# Mutating a helical minibinder against an XRE family regulator

The starting design was a 70-residue minibinder whose two helices lay against a largely helical surface of an XRE family transcriptional regulator from Rhizobiaceae. All structures and binding outcomes here were predicted from models of the interface, not measured.

Target sequence: MATSKRKKADTDLGTMILRNIAATMERERERRGLNKKELAHLCEMTSPYYLRILDGSANPSLQVITRISTNLKIPLQELMMGQKSGNP

Starting binder: SEAEEILAEMRTLTDAIKPVAEVMAERGGGDPENDEANAKYNEIDKDFLRRFEPLMLRYEEAKAKEAKAQ

Predicted complex (target, then binder):
Amino acid sequence: MATSKRKKADTDLGTMILRNIAATMERERERRGLNKKELAHLCEMTSPYYLRILDGSANPSLQVITRISTNLKIPLQELMMGQKSGNP
Amino acid sequence: SEAEEILAEMRTLTDAIKPVAEVMAERGGGDPENDEANAKYNEIDKDFLRRFEPLMLRYEEAKAKEAKAQ
């Protein structure tokens, strides 16, 4: 009975931005050599909330997104657009 | 170029929203993970996203056109 669990709302505008944020935060976490709890702490959020960002179930407000930008020192436009650093 | 115009429009939006987001943080009760406490700003977030996402899509389209023309 597990055939319809893939109905994700990919058409939601916030979903696109959230995916970009999650990808950018994970890249930064790996670059800094941090675990997820440590990264969440830097962004002044709980680990469960960070995991919800990663799996797409969070709905962060603009104030949360701006704080991530400030605390990780990632420009707001880069965070929201998913700047592709591309593994140089 | 078209891509440069779109980036300028996106910058205008992010510049306009930054001070709003700062006020929301000061007035929103200090718990950014609490969606209920933030509910009064849902329309502002939705309005921003309605304006920003089409620009992201247009930007990607403009960049694809530039790459194809090269």
């Amino acid at each position: 009975m597990a055939t319809s669990k893939r109905k994700k709302a990919d058409t939601d505008l916030g979903t696109m931005i959230l995916r970009n944020i999650a990808a950018t935060m994970e890249r930064e976490r790996e670059r800094r050599g941090l675990n997820k709890k440590e990264l969440a702490h830097l962004c002044e959020m709980t680990s469960p909330y960070y995991l919800r960002i990663l799996d797409g179930s969070a709905n962060p407000s603009l104030q949360v997104i701006t704080r991530i930008s400030t605390n990780l020192k990632i420009p707001l436009q880069e965070l929201m657009m998913g700047q592709k650093s591309g593994n140089p | 170029s078209e891509a440069e115009e779109i980036l300028a429009e996106m910058r205008t939006l992010t510049d306009a929203i930054k001070p709003v987001a700062e006020v929301m943080a000061e007035r929103g009760g200090g718990d950014p993970e609490n969606d209920e406490a933030n509910a009064k700003y849902n329309e502002i977030d939705k309005d921003f996203l309605r304006r920003f996402e089409p620009l992201m899509l247009r930007y990607e389209e403009a960049k694809a056109k530039e790459a194809k023309a090269q």

On binder helix 1, Leu7 and Met10 touched target Met81, Thr14 and Lys18 met target Leu76, Ile17 met target Leu62, and Ala21 faced target Thr66. On helix 2, Glu33 hydrogen-bonded to target Thr46, while Asp45 and Phe48 rested against target Leu62. Phe48 and Phe52 shared target Met80, and Glu53, Met56 and Tyr59 extended the interface along the helix.

Each round mutated the parent, meaning the best design so far. Residues belong to the binder unless identified as the target's.

## Round 1: Ala25→Glu/Glu53→Asn/Met56→Glu

Ala25→Glu/Glu53→Asn/Met56→Glu made predicted binding much weaker. In the parent, Ala25 grazed target Gln63, Glu53 touched target Leu13, and Met56 lay against target Met16 and Ile17. The variant could not be placed reliably. Bringing a charged glutamate to the hydrophobic patch at position 56 was a plausible cause, though the other mutations may have contributed.

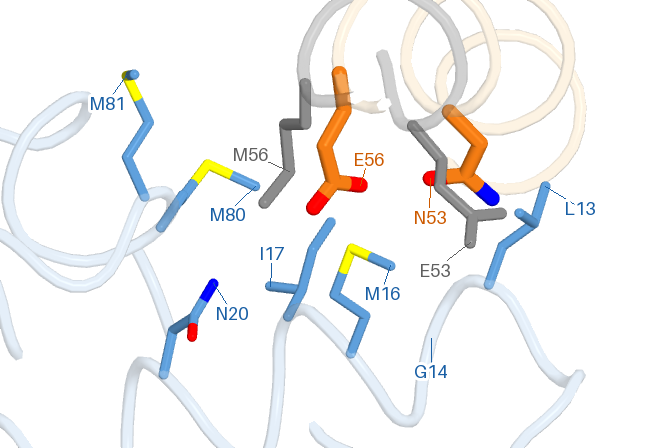
Met56→Glu and Glu53→Asn overlaid on the parent's pose, with old side chains gray, new ones orange, and target residues including Leu13, Met16 and Ile17 blue. Dashes in these pictures mark polar contacts in a single prediction; the text goes by what most predictions agree on, which may be fewer bonds.

## Round 2: Phe48→Ser/Tyr59→Glu

Predicted binding was weaker with Phe48→Ser/Tyr59→Glu. Phe48 had covered target Leu62 and Met80, and Tyr59 had leaned on target Met81. No dependable pose emerged, but a small polar serine and a charged glutamate were probably poor substitutes for aromatic rings on these nonpolar surfaces.

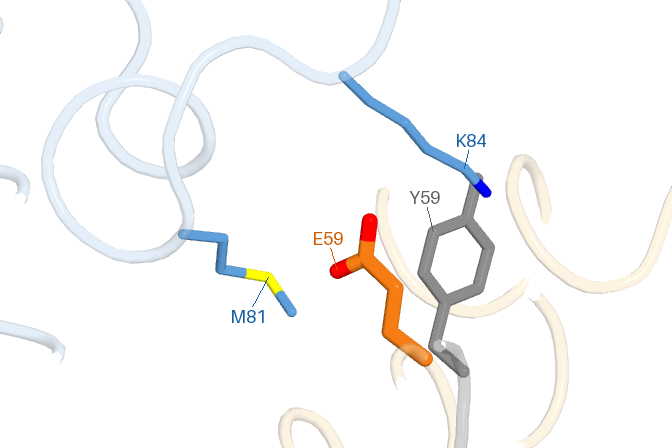
Tyr59→Glu beside target Met81 and Lys84.

## Round 3: Ile17→Met/Met24→Gln/Asp45→Glu

Ile17→Met/Met24→Gln/Asp45→Glu gave stronger predicted binding and became the parent. Met17 kept the contact with target Leu62, and Gln24 settled against target Gln63, which methionine had only brushed. Glu45 left target Ser61 but added a hydrogen bond to the backbone of target Leu62.

The binder also shifted. Pro32 lost target Val64, and Glu33 lost its hydrogen bonds to target Thr46. In exchange, Lys18 and Glu22 hydrogen-bonded to target Ser69 and Thr70, respectively, and Tyr41 reached target Gln63. The new seating may explain the gain, which cannot be assigned to one mutation.

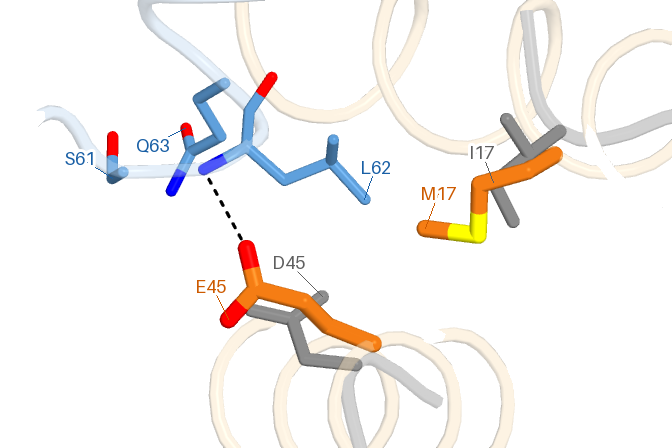
Asp45→Glu and Ile17→Met near target Ser61, Leu62 and Gln63, with the old binder overlaid on the new pose.

## Round 4: Phe48→Tyr

Phe48→Tyr alone left predicted binding much weaker. Phenylalanine had sat against target Leu62 and Met80, whereas the variant had no convincing placement. Tyrosine adds only a hydroxyl, which suggests that this hydrophobic site lacked either room or a hydrogen-bond partner for it.

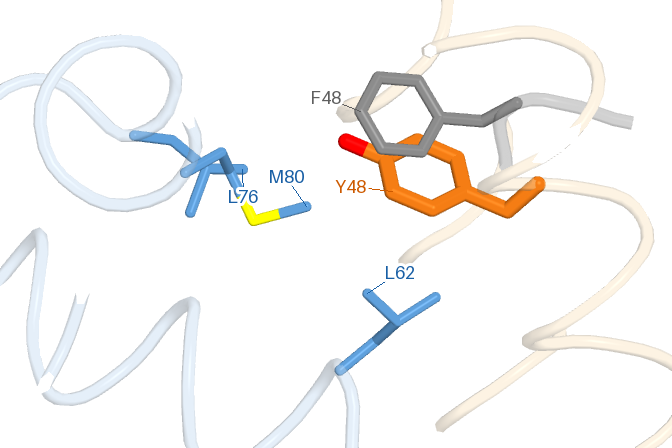
Phe48→Tyr among target Leu62, Leu76 and Met80.

## Round 5: Ala3→Ser/Ala21→Gly/Pro54→Val

With Ala3→Ser/Ala21→Gly/Pro54→Val, predicted binding was essentially unchanged, and the parent was kept. Positions 3 and 54 made no consistent target contact before or after. Ala21 had rested on target Thr66, which glycine only skimmed. Elsewhere, Met10 gained target Gln77, while Gln24 and Tyr41 lost target Gln63 and Met56 lost target Met81. The contacts do not explain why these losses carried no evident cost.

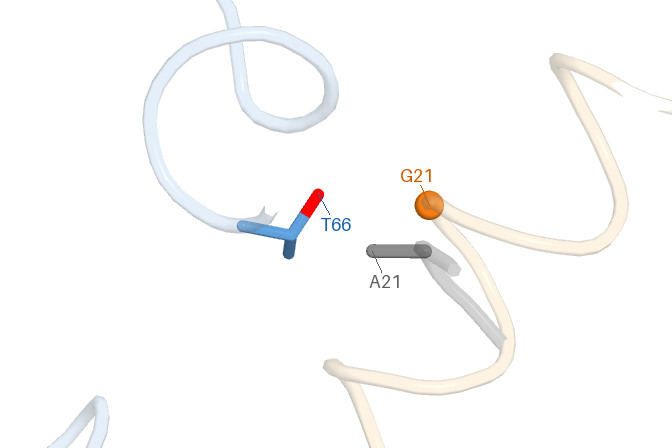
Ala21→Gly opposite target Thr66.

## Round 6: Leu7→Tyr/Glu45→Asp/Arg50→Asn

Leu7→Tyr/Glu45→Asp/Arg50→Asn weakened predicted binding. Tyr7 kept leucine's backbone hydrogen bond to target Gln77 and added packing against target Gln77, Met81 and Pro88. Asp45 still bonded to the backbone of target Leu62, and Asn50 newly touched target Leu13.

However, the binder moved. Although Glu33 regained target Thr46, the hydrogen bonds from Lys18 and Glu22 disappeared, as did the contact between Tyr41 and target Gln63. This partial reversal of round 3 may have outweighed the local gains.

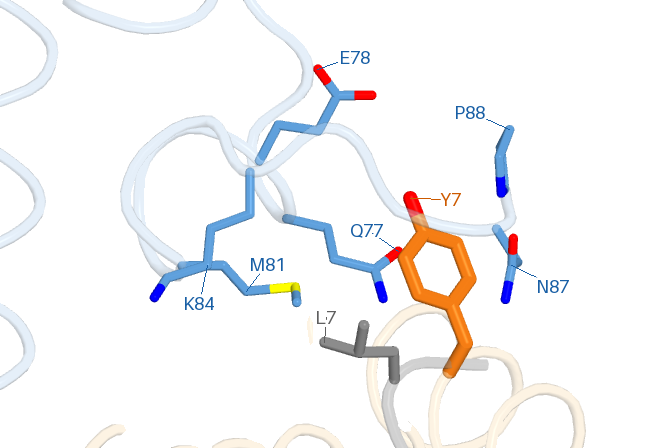
Leu7→Tyr near target Gln77, Met81 and Pro88.

## Round 7: Glu22→Gln/Tyr41→Leu/Phe48→Ile

Weaker binding was predicted for Glu22→Gln/Tyr41→Leu/Phe48→Ile. All three positions disengaged: 22 from target Thr70, 41 from target Gln63, and 48 from target Leu62 and Met80. The binder shifted and found other contacts, including Met17 with target Met80, but Lys18 lost its bond to target Ser69. The smaller aliphatic side chains may have lacked the reach of the rings they replaced.

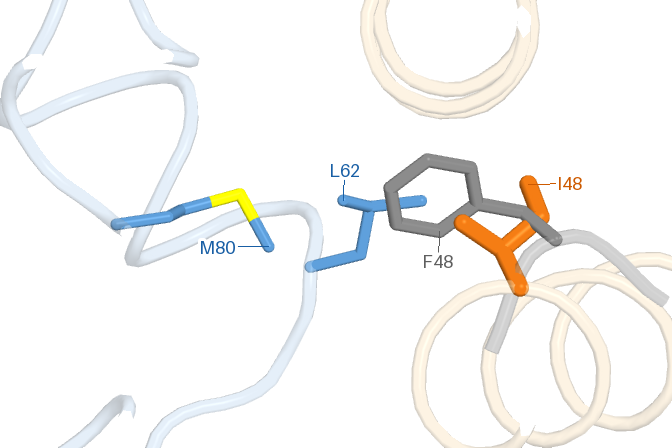
Phe48→Ile beside target Leu62 and Met80.

## Round 8: Lys18→Arg/Gln24→Trp/Ala25→His

Predicted binding became much weaker after Lys18→Arg/Gln24→Trp/Ala25→His. Lys18 had lain against target Thr66 and Leu76 while bonding to target Ser69, and positions 24 and 25 had faced target Gln63. Every replacement was larger, so crowding is a reasonable guess, although there was no trustworthy pose to confirm it.

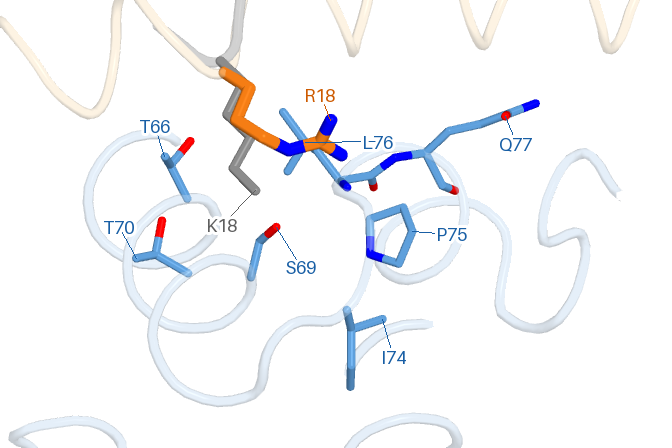
Lys18→Arg overlaid on the parent's pose near target Thr66, Ser69, Thr70 and Leu76.

## Round 9: Thr14→Tyr/Glu45→Met/Tyr59→Ile

The Thr14→Tyr/Glu45→Met/Tyr59→Ile variant had much weaker predicted binding, and its position on the target was uncertain. Tyrosine may have been too bulky where Thr14 had fitted against target Leu76 and Gln77. Methionine was also unlikely to replace glutamate's hydrogen bond to the backbone of target Leu62, and isoleucine removed the ring that had covered target Met81.

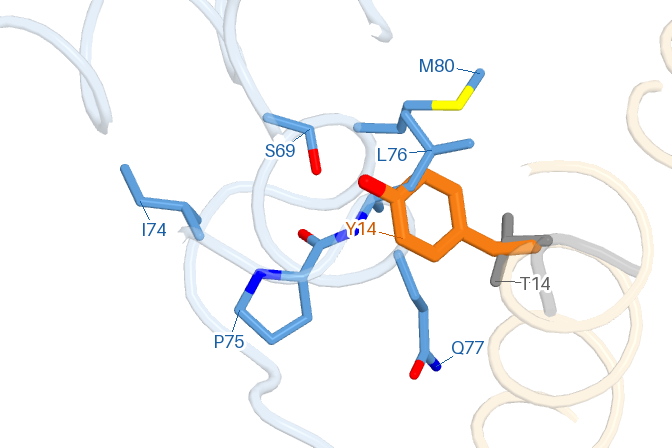
Thr14→Tyr overlaid on the parent's pose near target Leu76, Gln77 and Met80.

## Round 10: Ala21→Gly

On its own, Ala21→Gly produced weaker predicted binding. Removing the methyl group left little contact with target Thr66. Tyr41 gained a hydrogen bond to the backbone of target Gln63, but Phe52 lost target Met81. Reduced packing and glycine's low helix propensity could both have mattered. The same mutation was part of the neutral round 5, where its companions may have offset the cost.

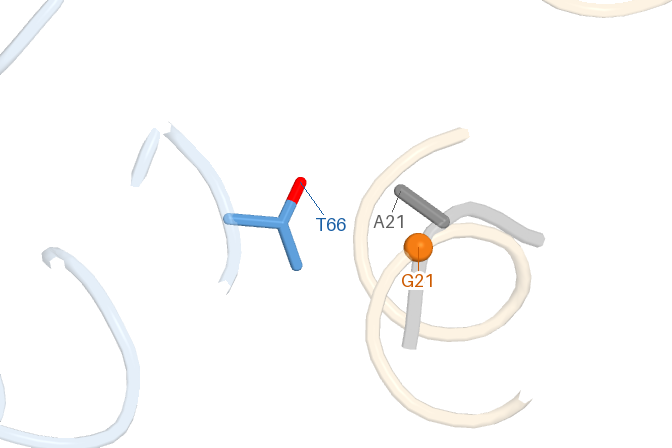
Ala21→Gly next to target Thr66.

## Round 11: Thr14→Ala/Met56→Leu

Predicted binding was stronger with Thr14→Ala/Met56→Leu, and both mutations were carried forward. Ala14 retained target Leu76 and Gln77. Leu56 kept target Met16 and Met81 but gave up target Ile17, while Phe52 lost target Met81. The contacts alone do not explain the improvement. Alanine favors helices more than threonine does, and leucine has less flexibility to lose on binding than methionine, so either might have helped.

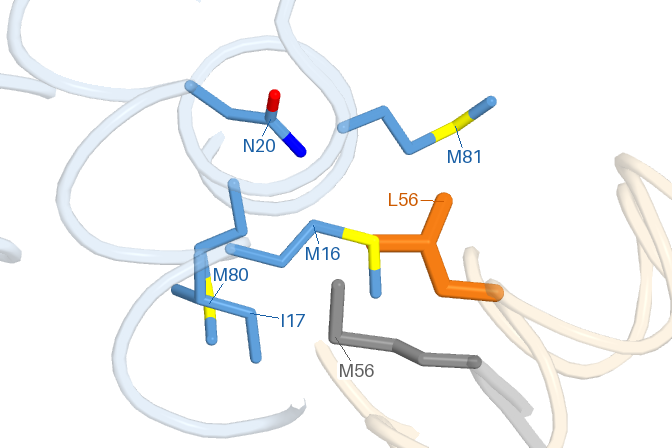
Met56→Leu among target Met16, Ile17 and Met81.

## Round 12: Lys18→Phe/Phe48→Trp

Against the new parent, Lys18→Phe/Phe48→Trp showed much weaker predicted binding and no reliable pose. Lys18 had been hydrogen-bonding to target Ser69 and Thr70, which a phenylalanine side chain cannot do. Tryptophan may also have overfilled the space that Phe48 occupied beside target Leu62 and Met80.

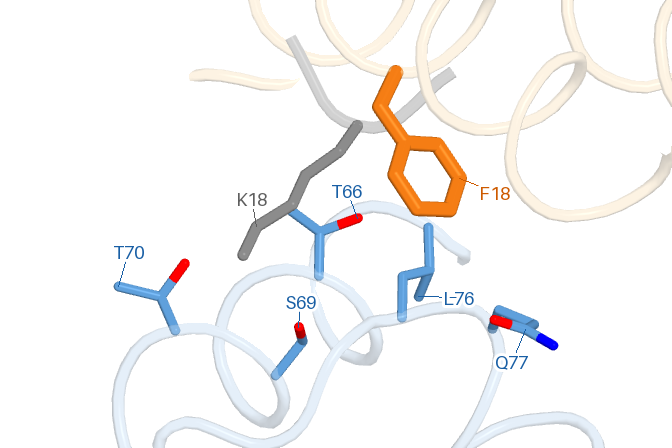
Lys18→Phe overlaid on the parent's pose near target Thr66, Ser69, Thr70 and Leu76.

## Round 13: Lys18→Glu/Tyr59→Thr

Much weaker predicted binding followed Lys18→Glu/Tyr59→Thr, with no well-defined complex. Glutamate is shorter than lysine and oppositely charged, so it may have failed to span target Thr66 and Leu76 and reach the hydroxyls of target Ser69 and Thr70. Threonine offered less surface than Tyr59 for covering target Met81.

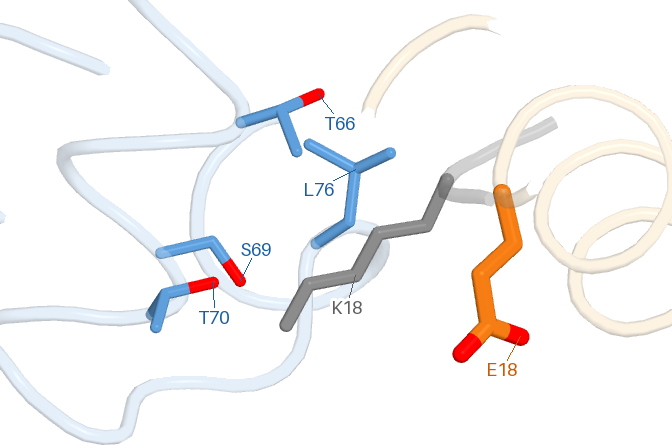
Lys18→Glu placed on the parent's pose beside target Thr66, Ser69, Thr70 and Leu76.

## Round 14: Gln24→Phe/Leu56→Val

Gln24→Phe/Leu56→Val greatly weakened predicted binding, leaving the pose unresolved. Phenylalanine may have suited the polar target Gln63 less well than Gln24 did. Valine, shorter than leucine and less favorable in a helix, may have fallen short of target Met16 and Met81.

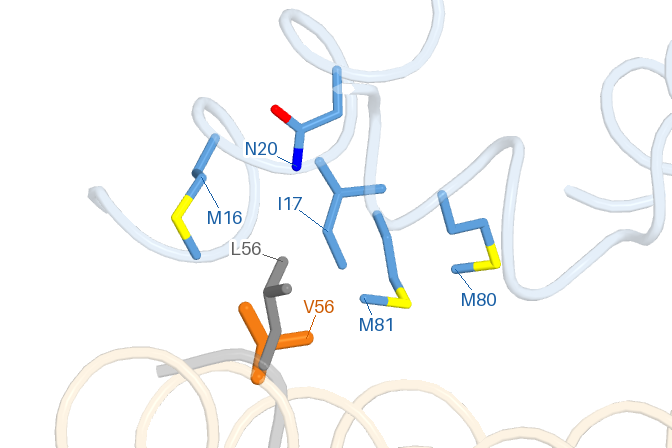
Leu56→Val overlaid on the parent's pose near target Met16, Ile17 and Met81.

## Round 15: Met10→Phe/Arg11→Gly

For Met10→Phe/Arg11→Gly, predicted binding was much weaker. Met10 had touched target Met81 and Arg11 had lain along target Gln77, but the variant found no clear seating. A rigid ring might not fit where methionine could bend, and glycine both removed a contacting side chain and risked loosening helix 1.

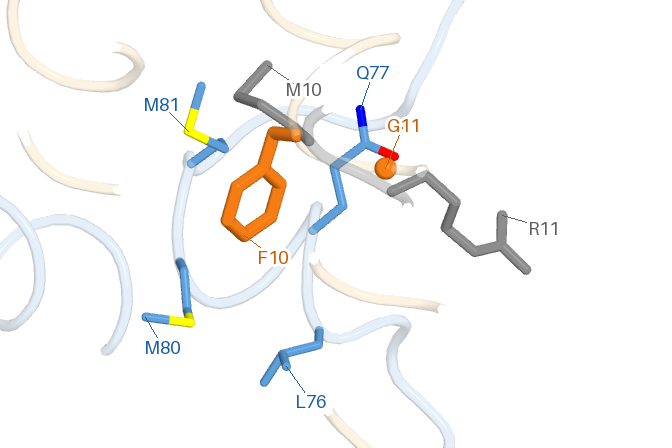
Met10→Phe and Arg11→Gly near target Leu76, Gln77, Met80 and Met81.

## Round 16: Tyr41→Thr

The single mutation Tyr41→Thr made predicted binding much weaker. Tyrosine had rested against target Gln63, and the short, branched threonine probably could not bridge that distance. No credible pose was available to check. Round 5 lost this contact without an overall penalty, so an effect on the binder's own structure is also possible.

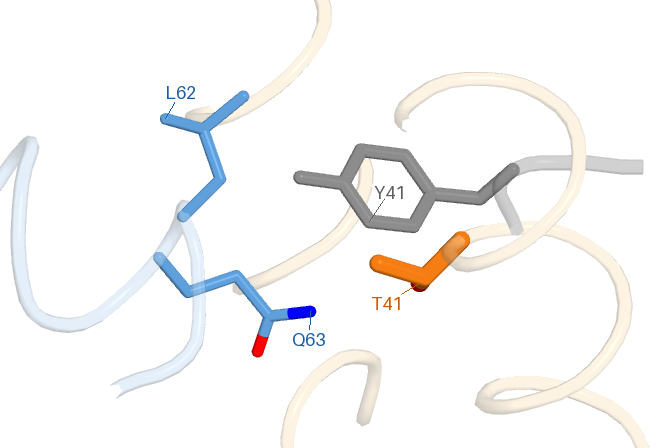
Tyr41→Thr overlaid on the parent's pose beside target Leu62 and Gln63.

## Round 17: Met10→Arg/Leu56→Phe

Met10→Arg/Leu56→Phe led to much weaker predicted binding and an uncertain placement. Both parent residues had contacted target Met81, with Leu56 also touching target Met16. Either a charge at position 10 or extra bulk at position 56 could have disrupted this hydrophobic cluster.

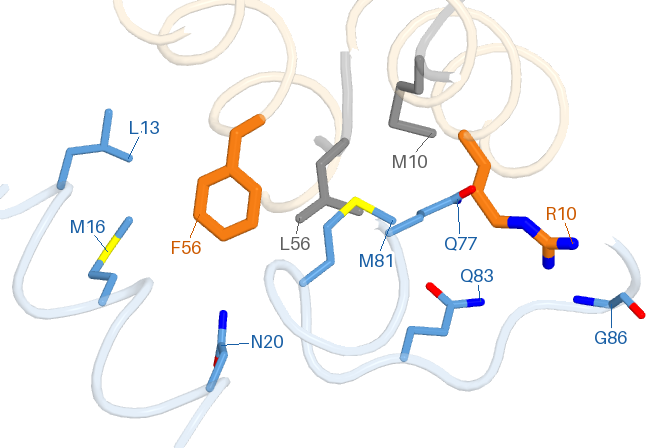
Leu56→Phe and Met10→Arg near target Met16, Gln77 and Met81.

## Round 18: Leu7→Tyr

Leu7→Tyr by itself strengthened predicted binding and was kept. Leucine had touched target Met81, whereas tyrosine spread across target Gln77, Met81 and Pro88 and made a backbone hydrogen bond to target Gln77. Met10 gained target Gln77, and Leu49 replaced Leu57 against target Leu13. The broader ring probably covered this end of the site better. The setback in round 6 therefore likely reflected the accompanying mutations or the different parent.

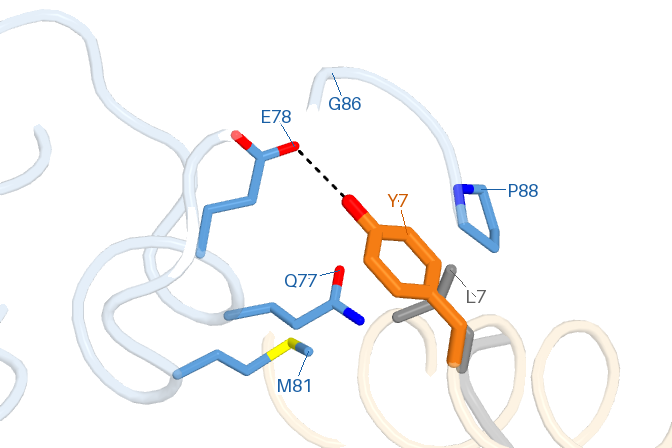
Leu7→Tyr beside target Gln77, Met81 and Pro88.

## The final design

The best design came from round 18 and carried Leu7→Tyr/Thr14→Ala/Ile17→Met/Met24→Gln/Asp45→Glu/Met56→Leu. Its predicted binding was much stronger than that of the starting design, and its interface was modeled with confidence.

Final binder: SEAEEIYAEMRTLADAMKPVAEVQAERGGGDPENDEANAKYNEIEKDFLRRFEPLLLRYEEAKAKEAKAQ

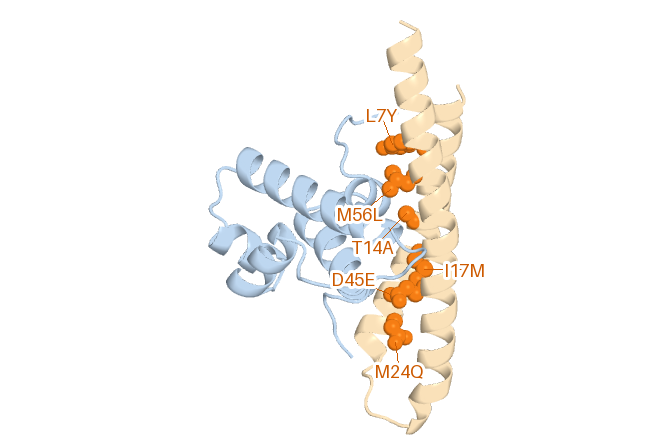
The final complex, with the target pale blue, the binder pale orange, and side chains that differ from the start as orange spheres.

## What this target wants from a binder

The predictions favor closely fitted hydrophobic side chains over target Leu62, Met80, Met81 and Met16. Met17, Phe48 and Phe52 covered the first two, while Tyr7, Met10, Leu56 and Tyr59 gathered around target Met81, with Leu56 also reaching target Met16. Single mutations gave the clearest preferences: tyrosine over leucine at 7, alanine over glycine at 21, tyrosine over threonine at 41, and phenylalanine over tyrosine at 48.

Around this core, the predictions favor a small residue at 14 and long polar side chains nearby, though this evidence came from combined mutations. In the final model, Lys18 hydrogen-bonded to target Ser69 and Thr70, and Arg11 bonded to target Gln77 and formed a salt bridge with target Glu78. Gln24 lay against target Gln63, and Glu45 against target Leu62.

The predictions argue against replacing Phe48 or Lys18, or removing the rings at 41 and 59. More tentatively, they disfavor charges at 10 and 56 and bulky aromatics at 10, 14, 24 and 56.